Mutating a nanobody against a MobA-like NTP transferase domain-containing protein

The target is a MobA-like NTP transferase domain-containing protein from Micrococcales.

Target sequence: MSTPTGAPVFHVVVLAGGRSSRLGGTPKAGLRRDGRTLVELTVDAVQGAAGVVVVGPADLAIPAGVLRTREDPPFSGPAAGIAAGLAALEALSEADWTMTLACDMPEVARAVPLLLAAARAAPEADGHIGVTPEGRRQPLVALYRTEALRAAYADQDPTNRSVRSFTHDLLLQEVTVGEDATADVDTWDDVHTFRLS

Starting nanobody, numbered sequentially rather than by an antibody scheme: QVQLVESGGGVVQAGGSLRLSCAASGSDFIILRAAWYRQAPGNVRRLVAAIITNDGSINYEDSVRGRFTISRDNAENTVSLQMNSLKPEDTAIYYCNVIYMPRRDGEVKPSWGQGTQVTVSS

Predicted complex (target, then binder):
Amino acid sequence: MSTPTGAPVFHVVVLAGGRSSRLGGTPKAGLRRDGRTLVELTVDAVQGAAGVVVVGPADLAIPAGVLRTREDPPFSGPAAGIAAGLAALEALSEADWTMTLACDMPEVARAVPLLLAAARAAPEADGHIGVTPEGRRQPLVALYRTEALRAAYADQDPTNRSVRSFTHDLLLQEVTVGEDATADVDTWDDVHTFRLS
Amino acid sequence: QVQLVESGGGVVQAGGSLRLSCAASGSDFIILRAAWYRQAPGNVRRLVAAIITNDGSINYEDSVRGRFTISRDNAENTVSLQMNSLKPEDTAIYYCNVIYMPRRDGEVKPSWGQGTQVTVSS
């Protein structure tokens, strides 16, 4: 079935470079649940996207049809990761929206339909940012207007800077996404809780 | 890595034409997108024209549509910008940009040229 008029056309930047010292430096994106990596689970959640880029280490297994890139220099933080993803996505036909997802959140798929619904409801906003029920903004679980996000990154060095420092001037609508959707993996207890290996 | 070298800039009278060329070189790569940007004094770098390899689609900044033509030659890995009916406001440094994929590791990357000056006198 073709996409209905008014459905958001979007790209996705999957941030897959996260590591945890509490996990001995393990690349989180390669952790598995039921035989599938976190990066695979995250990409599956966005099958409706017009394009997907995974930003992370060269040795990650990447699903077919997905672009791969990395921030330069490596490990320069999530703002640099988003910038690298935006640059790579310019190789594809334009999309009105760019979603950011951090794949170290095993349940992040729950946020995807909420972000897309918000964009349909308020297409004039610069973006739609996930928030926990407590009100904590999640800039790595968000849907940004592509033009606005590019402009925010223009002529700036994102190395080791926060995503918020680049998005603070954007008109972002808050989308409650539930605490489960944004719970991340950082410790061996988290690995057990999310049934990862 | 892919190196880009621009040429063809210079000084031209209003109404004139210039052709910019950008040669891409390096080991085993595919260009996914080629583009020209420009930066006038005191302004941010802005897209002028882009061509996407996969579907051949071309995008132009509104102010140059109908006057500028982007083209590429896959055999020589060159990108050209034919600039006709030049105006003083076209004066800027023009930068070649590509988004490429090395065949070796598949890691999509941008590359930028050093820029070439275009000056349009009235």

Every structure and every effect on binding described here is computed from a predicted model of the complex, not measured.

1. What happens when the binder's CDR2 takes the mutation N54S? The mutant ranks higher than the starting design and becomes the reference. Neither asparagine nor serine keeps a consistent contact with the target here, so the contacts do not explain the gain.

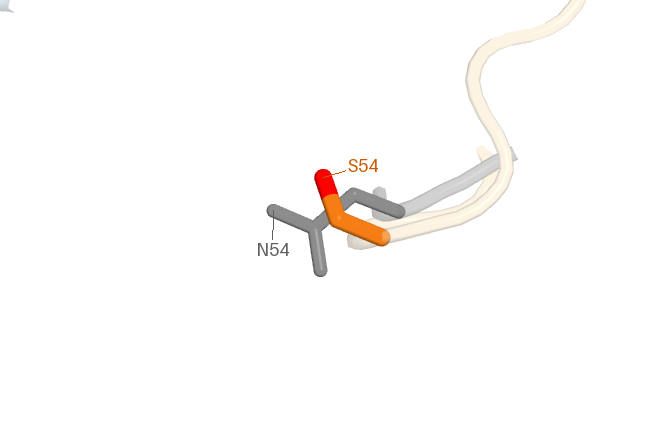
N54S is shown with the old side chain gray and the new one orange, while target residues, blue in these close-ups, lie too far away to be drawn. In every panel, a dashed line is a polar contact in that particular model; some don't hold up in repeat predictions, and the text doesn't count them.

2. How does I99P, in CDR3, fare? It is predicted to destabilize the complex severely and is dropped. The binder's I99 rests against E90 and A91 on a target helix, whereas the proline mutant cannot be placed reliably on the target. Proline lacks an amide hydrogen and restricts the backbone, so it may distort the base of CDR3.

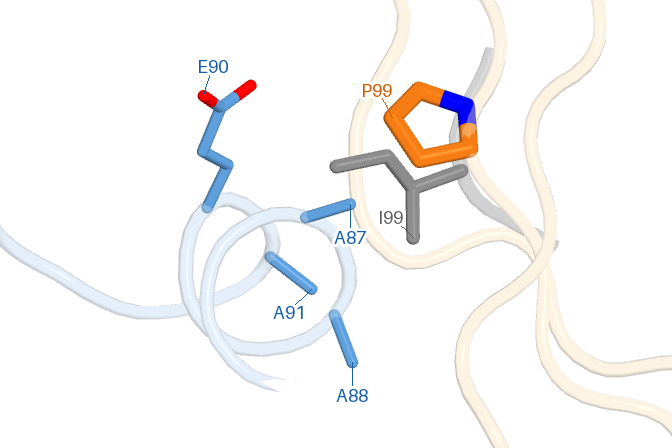
I99P is shown beside target residues A87, A88, E90 and A91.

3. What if L32G, R33Y, I99L and E107F come together? This mutant underperforms badly in silico and is set aside. In the reference, the binder's L32, R33 and I99 all lean on target A91, and its E107 on target A58. Binder R33 also forms a salt bridge with target E90 and a hydrogen bond to its backbone. The mutant has no dependable binding mode. Losing the salt bridge is a plausible cause, but the four effects cannot be separated.

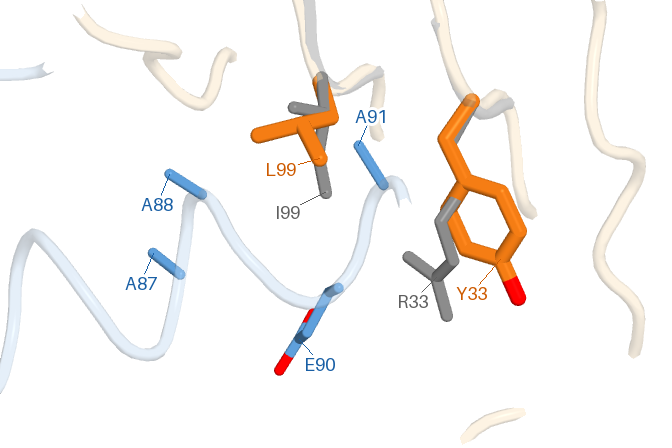
R33Y and I99L appear with target residues A87, A88, E90 and A91.

4. What does I99R do, placing a positive charge near the target's E90? It ranks far lower, and isoleucine stays. A salt bridge might look possible, yet the packing against target E90 and A91 gives way to an uncertain placement of the whole binder. Arginine may be too large and polar for this spot against the helix.

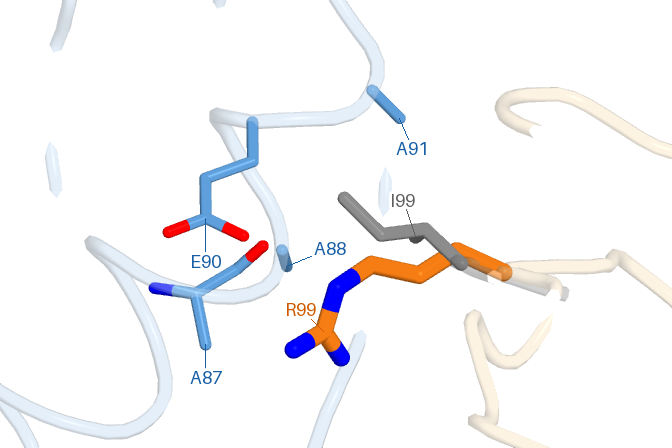
I99R is drawn with target residues A87, A88, E90 and A91.

5. And the combination of I52Y, D105P, G106E and V108Q? It is predicted to be strongly deleterious and is not kept. The binder's I52, D105 and G106 only graze the target, but its V108 sits against target L67 and A88 and makes backbone hydrogen bonds to R68 and T69. No convincing complex emerges for the mutant. Polar glutamine may suit that nonpolar patch poorly, though adding proline and removing glycine could also reshape CDR3.

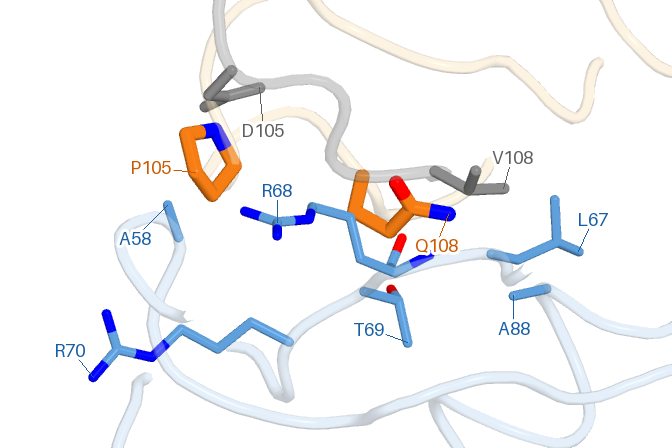
V108Q and D105P are shown among target residues A58, L67, R68, T69, R70 and A88.

6. Where do R33N, I52V, D105T and E107F leave the design? It ranks far below the reference, which stands. Binder N33 retains the hydrogen bond to the backbone of target E90 but loses the salt bridge and the packing on that residue. Binder V52 and T105 remain marginal, while F107 spreads beyond target A58 to P57, R68, T69 and R70. The broader contact does not rescue the set, perhaps because losing arginine costs more.

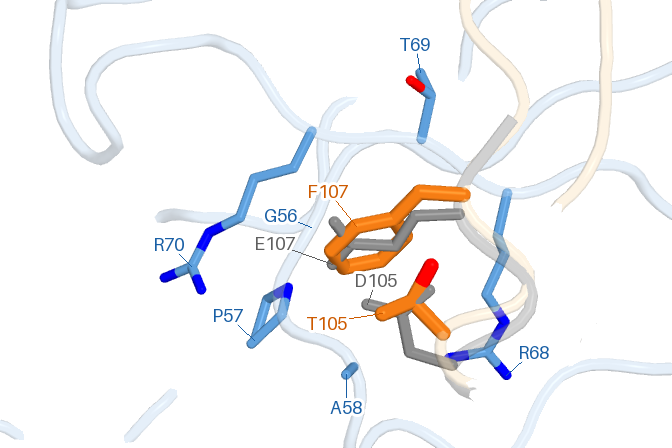
E107F and D105T appear beside target residues G56, P57, A58, R68, T69 and R70.

7. What comes of four CDR3 mutations, I99V, E107H, V108I and P110A? The mutant underperforms in silico and is discarded. Binder H107 gains a hydrogen bond to the backbone of target G56 and reaches R68, T69 and R70, while binder I108 preserves valine's contacts. At the target helix, however, the binder loses ground: V99 only brushes it, A110 no longer reaches A87, and R33 gives up its hydrogen bond to the E90 backbone and its packing on A91. Those losses may outweigh the gains.

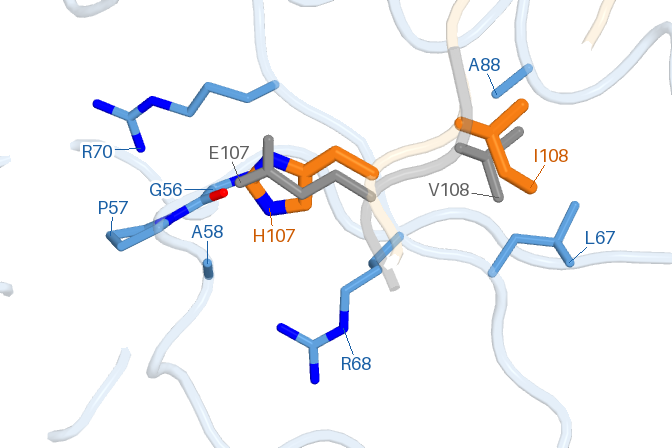
E107H and V108I are drawn with target residues G56, P57, A58, L67, R68, R70 and A88.

8. What does R33N do alone? It is predicted to destabilize the complex greatly, so arginine remains. The binder's R33 holds target E90 through packing, a salt bridge and a hydrogen bond, and with asparagine the binder finds no well-defined position. A short, neutral amide apparently cannot replace arginine's reach and charge. This mutation could be enough to explain mutant 6.

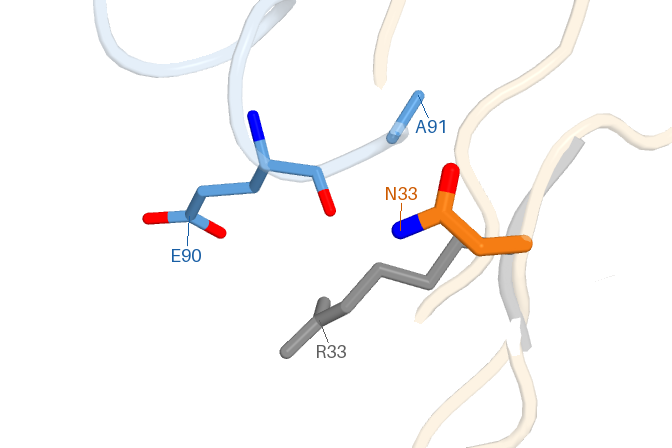
R33N is shown next to target residues E90 and A91.

9. How does E107L compare with the reference? It outperforms it in silico and is carried forward alongside N54S. Glutamate lies against target A58 alone, whereas leucine also covers R68, T69 and R70. Two nearby target arginines might seem to call for an acid, but the glutamate makes no salt bridge with either. Their side chains also have hydrocarbon stretches, and leucine probably gains through nonpolar packing on this patch.

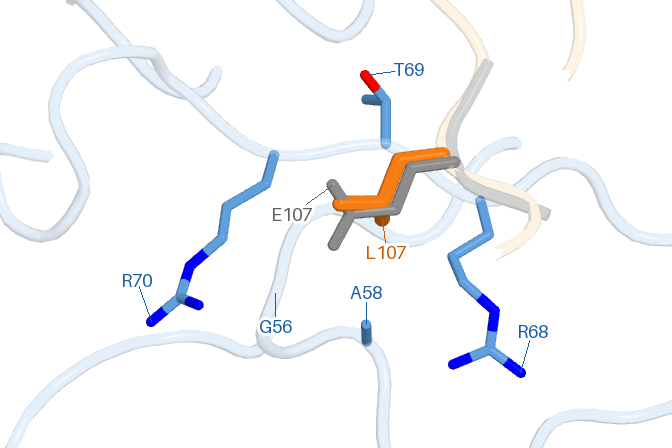
E107L appears among target residues G56, A58, R68, T69 and R70.

10. What about D105T, nearby in CDR3? It is predicted to be neutral, and the reference keeps aspartate. Either side chain just skims target A58 and R68, which suggests that the negative charge contributes little here.

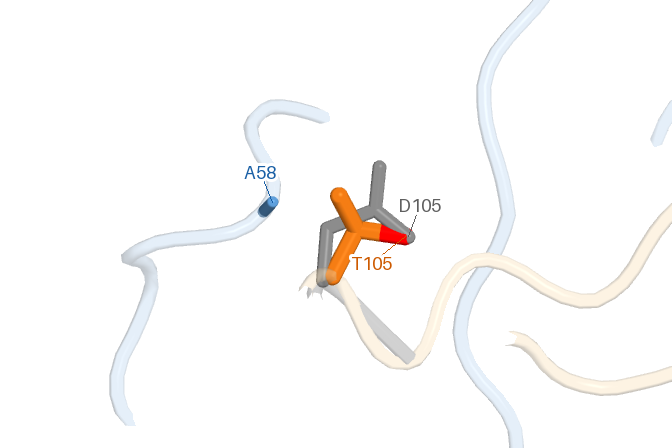
D105T is drawn beside target residue A58.

11. What is the effect of V108S? The mutant ranks much lower and is rejected. The binder's V108 pairs backbone to backbone with target R68, hydrogen-bonds to T69 and nestles against A88. Serine could in principle make the same backbone bonds, yet the mutant's docking is unresolved. A nonpolar side chain may be needed to seat this stretch of CDR3 along the target strand.

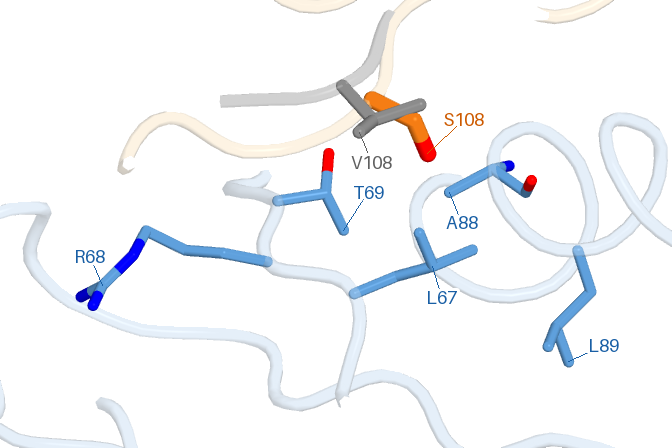
V108S is shown with target residues L67, R68, T69, A88 and L89.

12. How does the complex respond to P110E? The mutation is predicted to be deleterious, so proline stays. The binder's P110 makes light contact with target A87, while glutamate brings a negative charge close to target E90. Repulsion between the two acids is the likely cost.

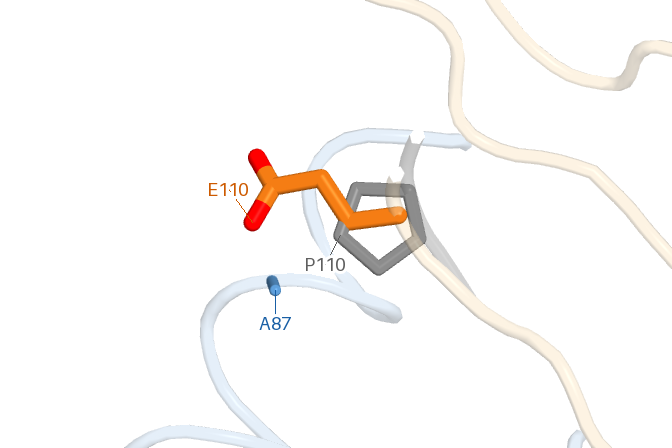
P110E appears next to target residue A87.

13. What follows from D55G in CDR2? The mutant ranks about level with the reference and is not adopted. Aspartate has only a glancing contact with S93 in a target loop, and glycine has no lasting one, so that contact seems dispensable in this design.

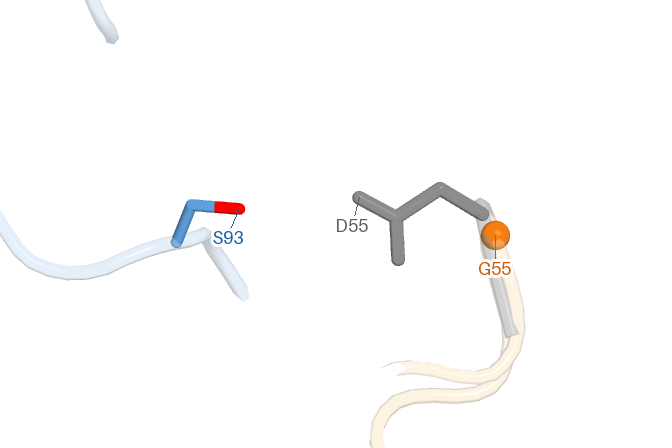
D55G is drawn with target residue S93.

14. Back at binder position 110, what does P110T do? It is predicted to be neutral, leaving the reference unchanged. Threonine grazes target A87 much as proline does. This suggests that the trouble with P110E comes from the glutamate rather than from losing the proline ring.

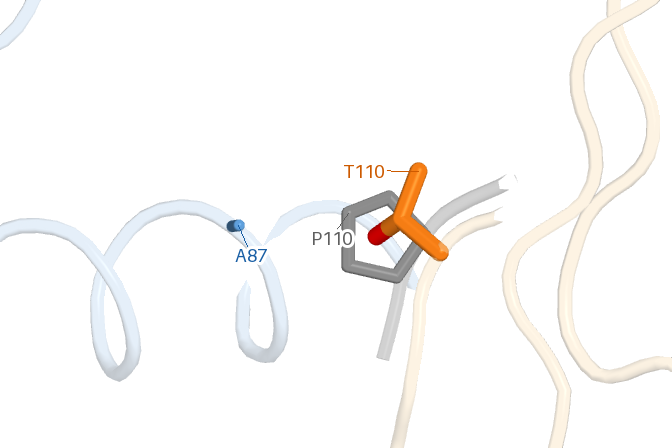
P110T is shown beside target residue A87.

15. What happens in CDR1 with L32K? The mutant performs about equally in silico, and leucine is retained. Both side chains lie against target A91, presumably because lysine's long hydrocarbon stem can stand in for leucine.

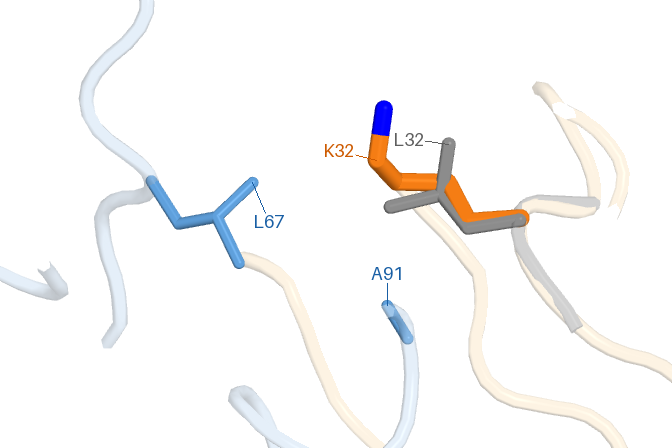
L32K appears with target residues L67 and A91.

16. And L32V at the same position? It ranks lower and is dropped. Valine still meets target A91, so the contacts alone do not account for the decline. Since leucine and lysine both serve, valine's shorter reach or its branching next to the backbone may be the drawback.

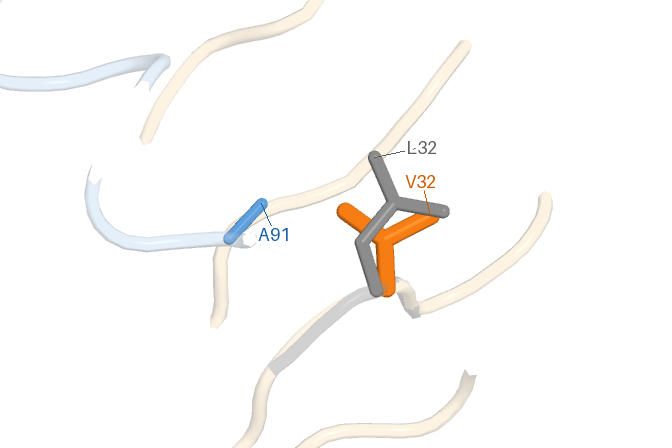
L32V is drawn next to target residue A91.

17. How does I99K turn out? It is predicted to destabilize the complex and is not kept. Lysine forms a salt bridge with target E90 but loses isoleucine's packing on A91, which the binder's I52 now contacts. Taken with I99R, this suggests that a long, charged residue fits poorly here, perhaps because binder R33 already pairs with that glutamate.

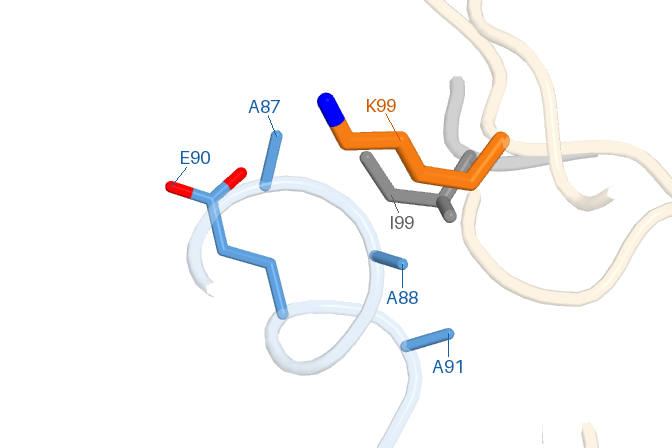
I99K is shown among target residues A87, A88, E90 and A91.

18. What do S57T, I99V, R103L and V108I do together? They are predicted to stabilize the complex, and all four enter the reference. Binder I108 keeps the backbone hydrogen bonds to target R68 and T69 and packs against L67 as well as A88. Binder V99 has only light contact with the helix, and R33 stops packing against target A91. Binder T57 skims target S93 as serine does, and position 103 still has no regular partner. Fuller packing at 108 is a plausible source of the gain, but no mutation is isolated, and both I99V and V108I also occur in the lower-ranking mutant 7.

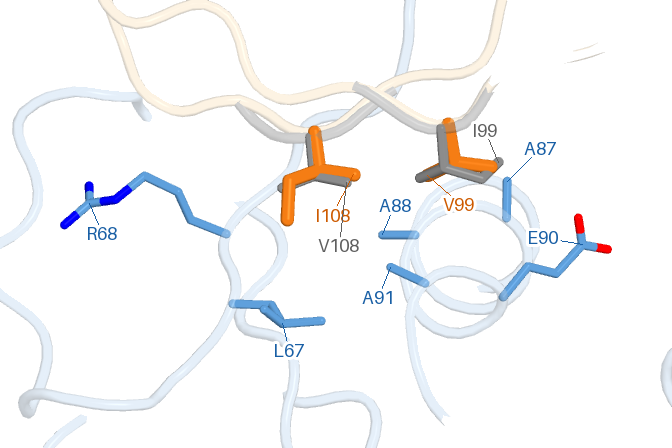
V108I and I99V appear with target residues L67, R68, A87, A88, E90 and A91.

The best design overall is mutant 18, which carries N54S, S57T, I99V, R103L, E107L and V108I. It ranks far higher than the starting nanobody, and its interface is predicted with confidence.

Final sequence: QVQLVESGGGVVQAGGSLRLSCAASGSDFIILRAAWYRQAPGNVRRLVAAIITSDGTINYEDSVRGRFTISRDNAENTVSLQMNSLKPEDTAIYYCNVVYMPLRDGLIKPSWGQGTQVTVSS

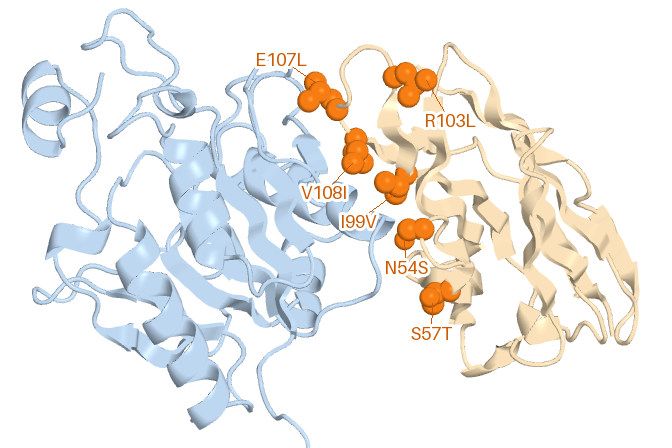
The whole final complex is shown with the target pale blue, the binder pale orange and the side chains that differ from the start as orange spheres.

What, then, does this target want from a binder? The predictions favor a grip on both its helix and its neighboring strand. At the helix, they favor arginine at binder position 33, which engages both the charge and the backbone of target E90. At the strand, they favor valine or isoleucine at binder position 108, with the backbone bonded to target R68 and T69 and the side chain against L67 and A88. Leucine is preferred to glutamate at binder position 107, where it covers target A58 and R68 through R70. Phenylalanine and histidine reach that patch too, but appear only in combinations that rank lower.

Around this core, the predictions favor leucine or lysine over valine at binder position 32, against target A91, and a compact nonpolar residue at 99, either isoleucine or, in the final combination, valine. Binder position 110 accepts proline or threonine beside target A87. Binder D55 hydrogen-bonds to target S93 in the final model, although an earlier mutation there is predicted to be neutral, as is one at 105.

The predictions argue against removing the binder's R33, making position 108 polar, putting proline or a long positive side chain at 99, and placing an acid at 110 near target E90.